The target was the prophage integrase IntS, or possibly one domain of it.

Target sequence: MALSDTAIRNAKPQTKQYKLFDGGGLFLIVRPTGAKLWRLKYRFGGKELQLSIGTYPETTLKEARERREDARRTMDAGADPSVERKKVAAAAVLAAGSTFSVIAEE

Starting nanobody (VHH), numbered sequentially along the chain: EVQLVESGGGLVQPGGSLRLSCAASGYGFSKYDFGWYRQAPGKGREFVAAILSSDSTNYADSVKGRFTISRDNSKNTVYLQMNSLRAEDTAVYYCAAGYEEDVDTTYWGQGTQVTVSS

Modelled complex:
Amino acid sequence: MALSDTAIRNAKPQTKQYKLFDGGGLFLIVRPTGAKLWRLKYRFGGKELQLSIGTYPETTLKEARERREDARRTMDAGADPSVERKKVAAAAVLAAGSTFSVIAEE
Amino acid sequence: EVQLVESGGGLVQPGGSLRLSCAASGYGFSKYDFGWYRQAPGKGREFVAAILSSDSTNYADSVKGRFTISRDNSKNTVYLQMNSLRAEDTAVYYCAAGYEEDVDTTYWGQGTQVTVSS
């Protein structure tokens, strides 16, 4: 059954972490510390993998679902969503360094 | 790895206050999320309060408005300020810690006894 925002907000931590499932491989880990972590379970290259896609509530249910669909499109294009996320993060760090640090020192 | 040591428990009258401390050892304190749990005799351990590395907090409904969780990264310590204490708050209080990159591991302290009695 798909999640609602009310169900997520009302989910309380327990001594053992547990999962709340939205479907399509999207689930939320409720950790004993109260952290609510979005994960996407997917298959790529014959392996079962997980992608960390944000933390509730900073990443909303709607945003988590959008990121699930983005990951599906990436896989449909033949790429691993985890690898693509790392490429985007690395490019952002490089661009920030080039705009500020590297240009200033050259 | 982190080790947790709770302190500050004791005997207090109804309506009184106590502050619990959870001292954490190890590097990276500011990256950890922390929670307080309690276990009354004959009951399961239940959630009390949590503070995330982002400083976001969450409370069990039974303690909202009376308890405040906080953290001091300079002392590697998490606090639980307990006000307006009631008999039903009597329990052993446990500190819990977790780190996002080690999702399968939760660290627990040994607990500290809080007794609210006339």

All structures and binding outcomes here were predicted from computer models, not measured.

## Variant 1: A97Y/Y99D

Predicted binding to the target, given A97Y/Y99D, dropped. In the starting design, these CDR3 residues lay at the fringe of the contact, A97 near target T33 and Y99 near target R31. The variant could not be placed reliably on the target. An aspartate near an arginine looks attractive, but a tyrosine may not have fitted in the space of an alanine. Either mutation could have been responsible, and the starting sequence remained the working design.

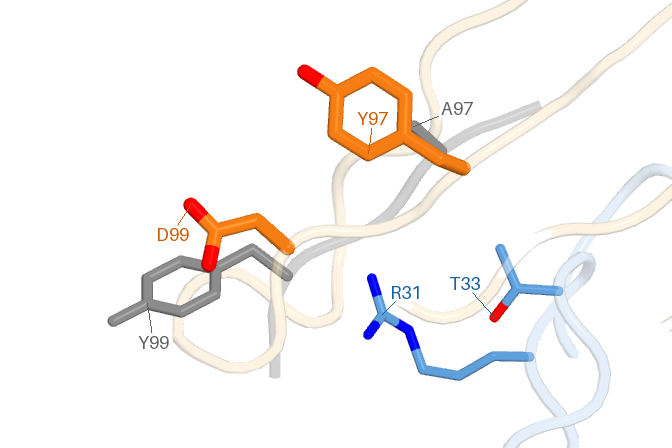
Y99D and A97Y near target R31 and T33, with old side chains in gray, new ones in orange and target residues in blue. Only one of the repeated predictions is pictured each time, with dashes for its possible hydrogen bonds; a bond that most other predictions lack is treated as absent in the text.

## Variant 2: F34I/S56Y

With F34I/S56Y, predicted binding went up. In CDR2, S56 had made no lasting contact, whereas the new tyrosine rested against target P57. Aromatic rings pair well with the nonpolar ring of proline, which offered a plausible explanation. Position 34 in CDR1 only grazed target T33 before and after.

Near target K12, binder Y59 lost a backbone hydrogen bond, and binder K64 no longer brought its like charge close. Both mutations entered the working design, though their separate contributions could not be read from this variant.

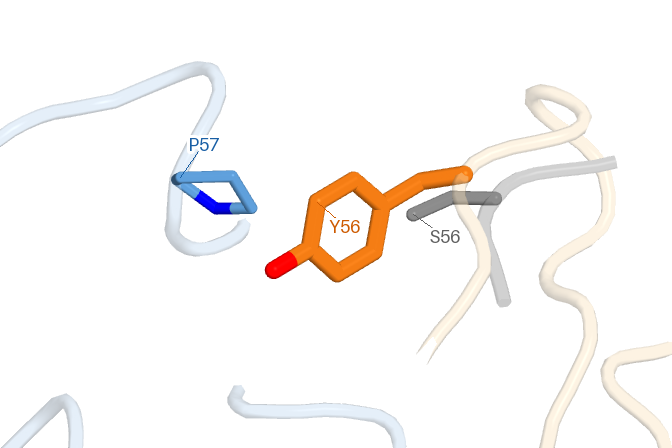
S56Y beside target P57.

## Variant 3: T106S

The T106S variant showed much poorer predicted binding. T106 in CDR3 had sat against target P32, while serine only brushed P32 and R31. Serine keeps the hydroxyl of threonine but lacks its methyl group, so that small piece of nonpolar surface probably mattered a great deal. T106 was retained.

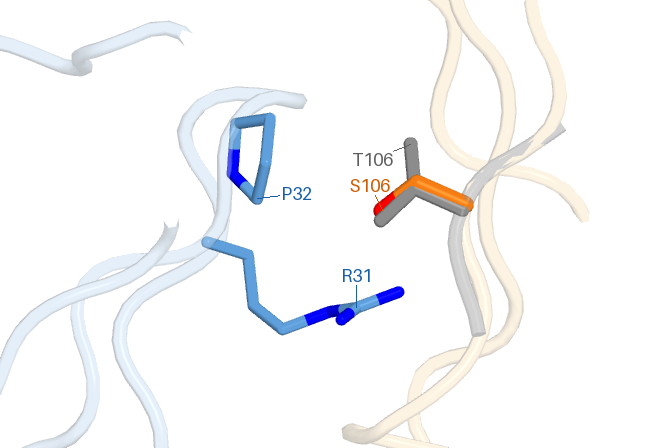
T106S near target R31 and P32.

## Variant 4: I34V/Y56G

I34V/Y56G in the binder was expected to lower affinity for the target. Valine, like isoleucine, was marginal to target T33, but glycine gave up the contact with target P57. In CDR3, E100 also came away from target L37. Binder F47, N58 and Y59 gained contacts with target K12, which apparently did not compensate. The working design was unchanged.

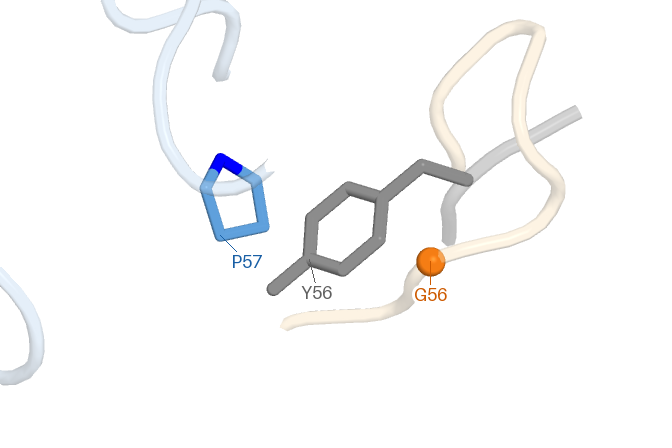
Y56G beside target P57.

## Variant 5: G35S/T106S

For this binder, G35S/T106S severely hindered predicted binding. G35 in CDR1 had been just within reach of target T33, and T106 had met target P32, but the variant yielded no dependable model of the complex. Since T106S had been very costly alone, this result said little about serine at position 35. Both mutations were discarded.

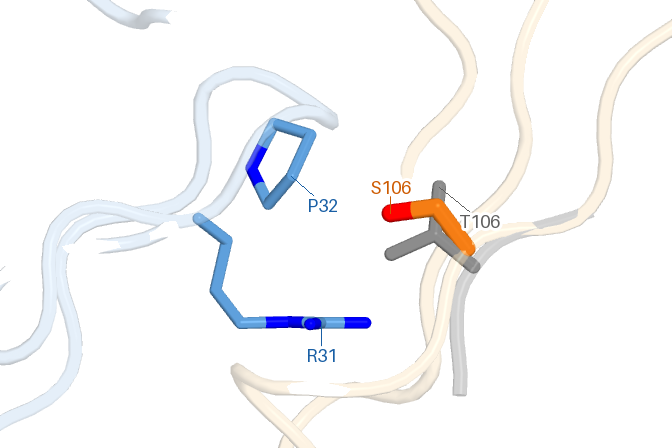
T106S near target R31 and P32, with the variant overlaid on the working design's pose.

## Variant 6: T106V

Modelled binding, given T106V, stayed about level. Valine preserved the contact with target P32, and binder D102 gained a backbone hydrogen bond to target R31. Valine has the branched shape of threonine with a methyl in place of the hydroxyl. Read alongside T106S, this suggested that shape and nonpolar contact counted for more here than the hydroxyl did. With no clear gain, the working design kept threonine.

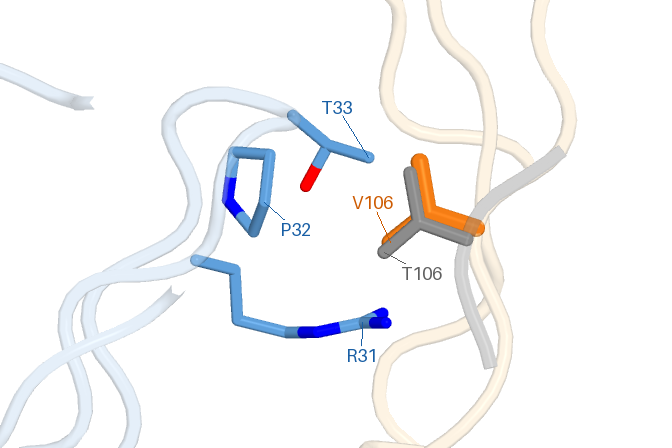
T106V among target R31, P32 and T33.

## Variant 7: D102Q/V103N

With D102Q/V103N, computed binding went down. Position 102 in CDR3 remained peripheral to target R31. V103 had both pressed against R31 and formed a backbone hydrogen bond to it, and asparagine kept only the bond. The arginine's carbon-rich stem may prefer a nonpolar neighbor, although removing a nearby negative charge could also have hurt. Binder E100 lost its contact with target L37, while Y59 regained its bond to target K12. Neither mutation was kept.

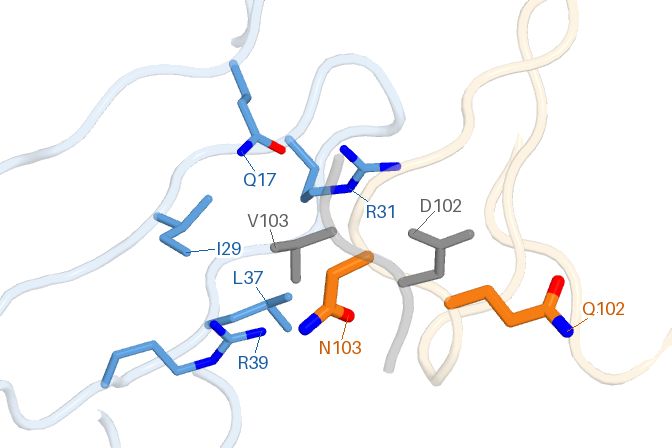
V103N and D102Q with target Q17, R31, L37 and R39.

## Variant 8: G35F/G98R

The G35F/G98R variant showed far poorer predicted binding, and its position on the target was uncertain. Both glycines had skirted target T33, with G98 in CDR3 also near target R31. Large side chains may have crowded this region or disturbed the nanobody's loops, and the new arginine could have been repelled by R31. The two mutations could not be judged separately, and both glycines stayed.

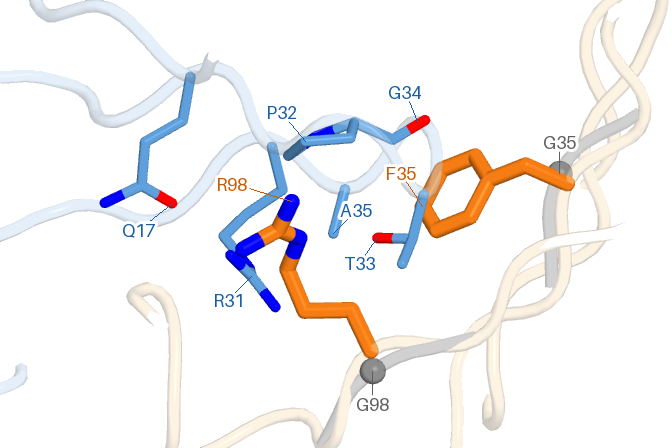
G98R and G35F near target R31, P32, T33 and A35, with the variant overlaid on the working design's pose.

## Variant 9: L52I/Y56R

L52I/Y56R was expected to reduce the binder's affinity. Both CDR2 positions kept their partners, with I52 against target A35 and R56 against target P57. Binder A50 even gained a contact with target T33, and binder S54 a hydrogen bond to target E58.

In CDR3, however, E100 lost its hydrogen bond to target T55 and V103 its side-chain contact with target R31. The binder may have shifted to accommodate CDR2 at the expense of CDR3. The working design retained L52 and Y56.

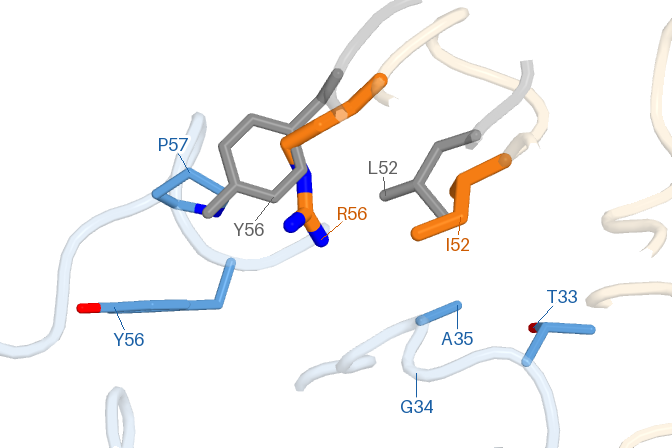
L52I and Y56R in the binder, near target T33, A35, Y56 and P57.

## Variant 10: D104W/T105V

For this binder, D104W/T105V greatly hindered computed binding. Position 104 in CDR3 still made only glancing contact with target Q17 and R31, position 105 kept its backbone hydrogen bond to R31, and binder S54 gained a hydrogen bond to target E58. These contacts did not explain the loss. Replacing polar residues with hydrophobic ones beside an arginine may have been unfavorable, and neither mutation was carried forward.

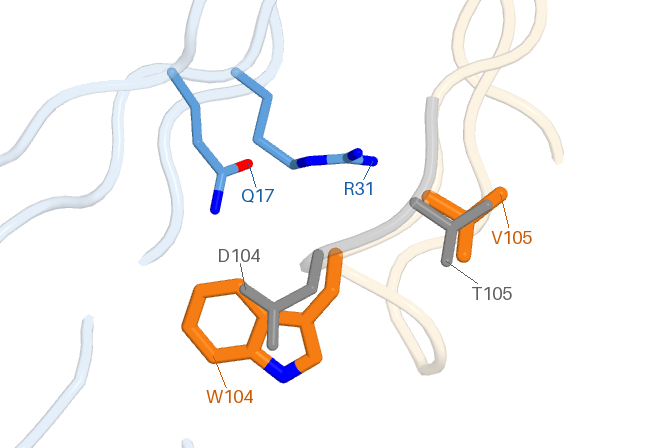
D104W and T105V near target Q17 and R31.

## Variant 11: G98Q

Predicted binding, given G98Q, dropped sharply. The glycine had lain close to target R31 and T33, and with glutamine no trustworthy arrangement of the complex emerged. This single mutation showed that position 98 was sensitive even to an uncharged replacement. Lack of room, or a need for glycine's backbone flexibility, could account for both this result and the earlier one involving arginine. G98 was retained.

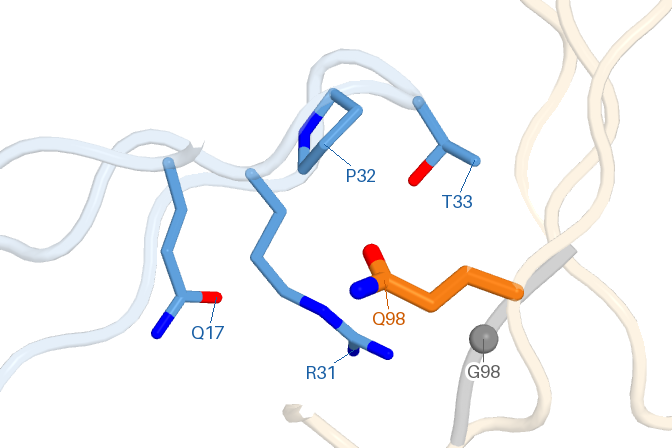
G98Q among target Q17, R31, P32 and T33.

## Variant 12: D33Q/T106F

With D33Q/T106F, predicted binding went down steeply, and the binder had no well-defined placement. In the working design, D33 in CDR1 lightly touched target T33 and A35, while T106 fitted against target P32. Phenylalanine may have been too large for a site that accepted threonine and valine, but a contribution from D33Q could not be excluded. Both were set aside.

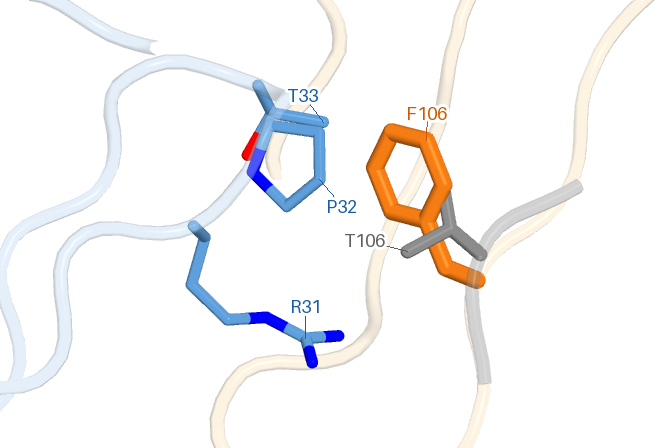
T106F among target R31, P32 and T33.

## Variant 13: G98R/D104I

The G98R/D104I variant showed much weaker modelled binding. Both original residues had bordered target R31, and the variant gave no reliable complex in which to follow their replacements. The mutations added a positive charge and removed a negative one near that arginine. Still, neutral G98Q had also been very costly, so losing the glycine might have been enough. The working design stood.

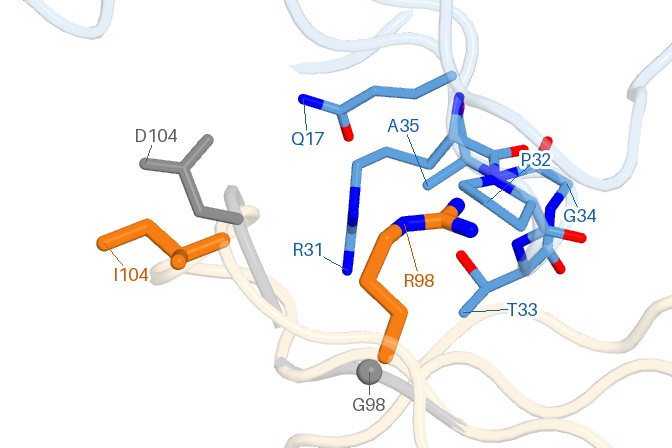
G98R and D104I near target Q17, R31, P32 and T33, with the variant overlaid on the working design's pose.

## Variant 14: Y56S/V103P

Y56S/V103P was expected to lower affinity substantially. Serine no longer reached target P57, and proline kept the backbone hydrogen bond to target R31 but lost valine's side-chain contact. Binder E100 let go of target L37 and T55, and binder K64 again approached the like charge of target K12. Proline restricts the backbone and may have reshaped CDR3 while CDR2 was losing a support. Neither mutation was adopted.

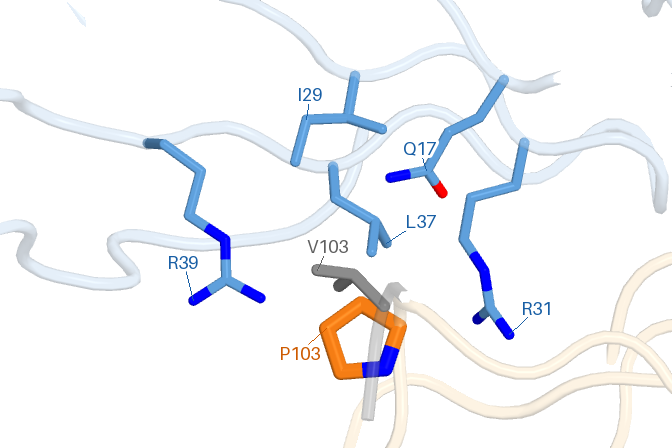
V103P with target Q17, R31, L37 and R39.

## Variant 15: A97P

For this binder, A97P strongly hindered predicted binding. Alanine had made only slight contact with target T33, yet the proline variant could not be positioned with any certainty. Position 97 lies where a framework strand leads into CDR3. Proline lacks the backbone NH used in strand pairing, so it may have distorted the base of the loop. Alanine stayed.

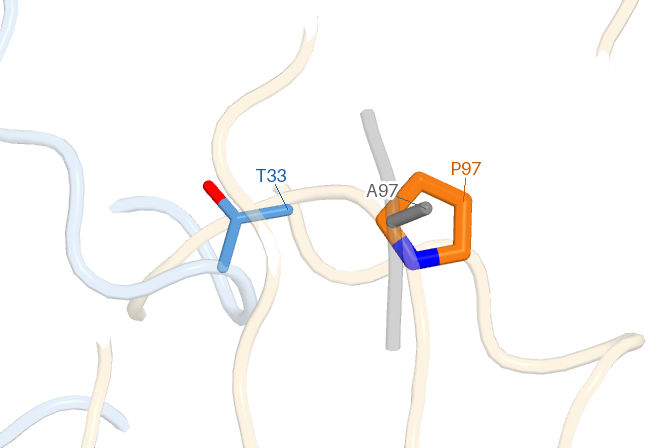
A97P near target T33, with the variant overlaid on the working design's pose.

## Variant 16: Y56S

Computed binding, given Y56S alone, dropped. Serine made no sustained contact where tyrosine had lain against target P57. This reversion isolated the value of Y56, which was retained, and supported the idea that its ring contributed to the gain in variant 2. The loss was smaller than with Y56S/V103P, suggesting that the proline had carried a cost of its own.

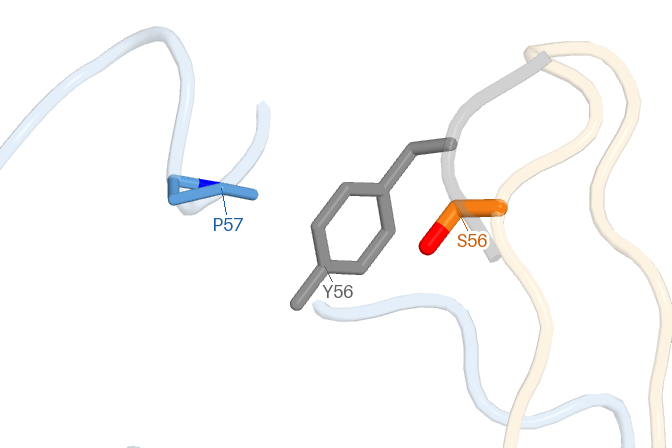
Y56S beside target P57.

## Variant 17: I34F/T105S

With I34F/T105S, modelled binding went down. Phenylalanine at position 34 only skimmed target T33, as isoleucine had, and S105 preserved the backbone hydrogen bond to target R31. The visible loss lay elsewhere, in the hydrogen bond from binder E100 to target T55. An indirect effect on loop positioning seemed plausible, but it could not be assigned to either mutation. I34 and T105 were kept.

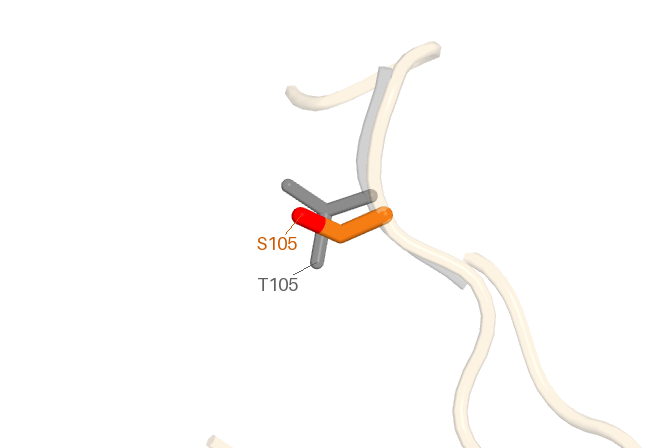
T105S, with no target residue close enough to be drawn.

## Variant 18: Y99T

The Y99T variant showed better predicted binding. Both tyrosine and threonine at this CDR3 position made only marginal contact with target R31, so direct contacts did not explain the gain. The smaller, branched residue may have helped the loop settle between G98 and E100. Y99T entered the working design.

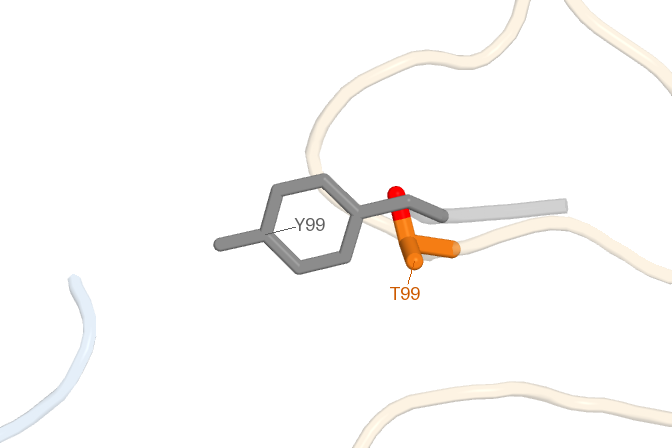
Y99T, with no target residue near enough to be shown.

## What this target wants from a binder

The best design carried F34I/S56Y/Y99T. Its predicted binding was far better than that of the starting nanobody, although the modelled interface was only moderately certain.

Final sequence: EVQLVESGGGLVQPGGSLRLSCAASGYGFSKYDIGWYRQAPGKGREFVAAILSSDYTNYADSVKGRFTISRDNSKNTVYLQMNSLRAEDTAVYYCAAGTEEDVDTTYWGQGTQVTVSS

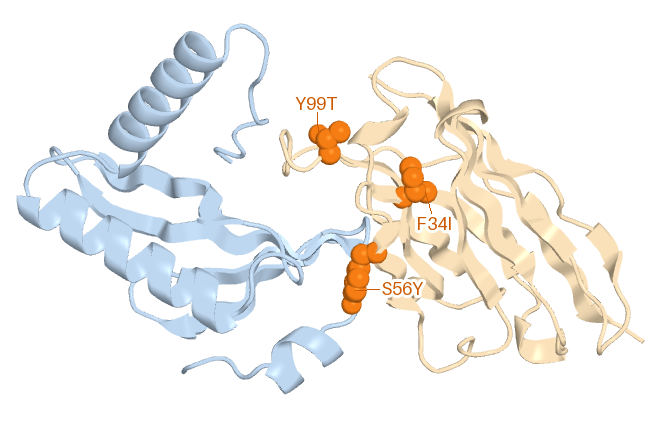
The whole final complex, with the target in pale blue, the binder in pale orange and side chains that differ from the start as orange spheres.

The predictions favored a CDR3 fitted closely around target R31 and P32. Binder V103 and T105 formed backbone hydrogen bonds to R31, with V103 also bonding to target Q17 and laying its nonpolar side chain against R31. T106 hydrogen-bonded to R31 and met P32, where a small branched residue, threonine or valine, was preferred. E100 extended the interface by contacting target L37 and hydrogen-bonding to target R39 and T55.

In CDR2, the models favored tyrosine at position 56 against target P57, with nonpolar L52 beside target A35. The framework supplied further contacts that no mutation tested. Y37 hydrogen-bonded to the backbone of target Q14 and P32 and joined R45 and W108 around target T15, while F47 met target P13.

At the base of CDR3, the predictions favored keeping A97 and G98 and placing threonine rather than tyrosine at position 99. They argued against proline at 97, a long side chain at 98, and serine at 56 or 106. More tentatively, since the evidence came from paired mutations, they discouraged bulky residues at 35 and 106, hydrophobic replacements for D104, and changes that loosened V103 or E100 from the target.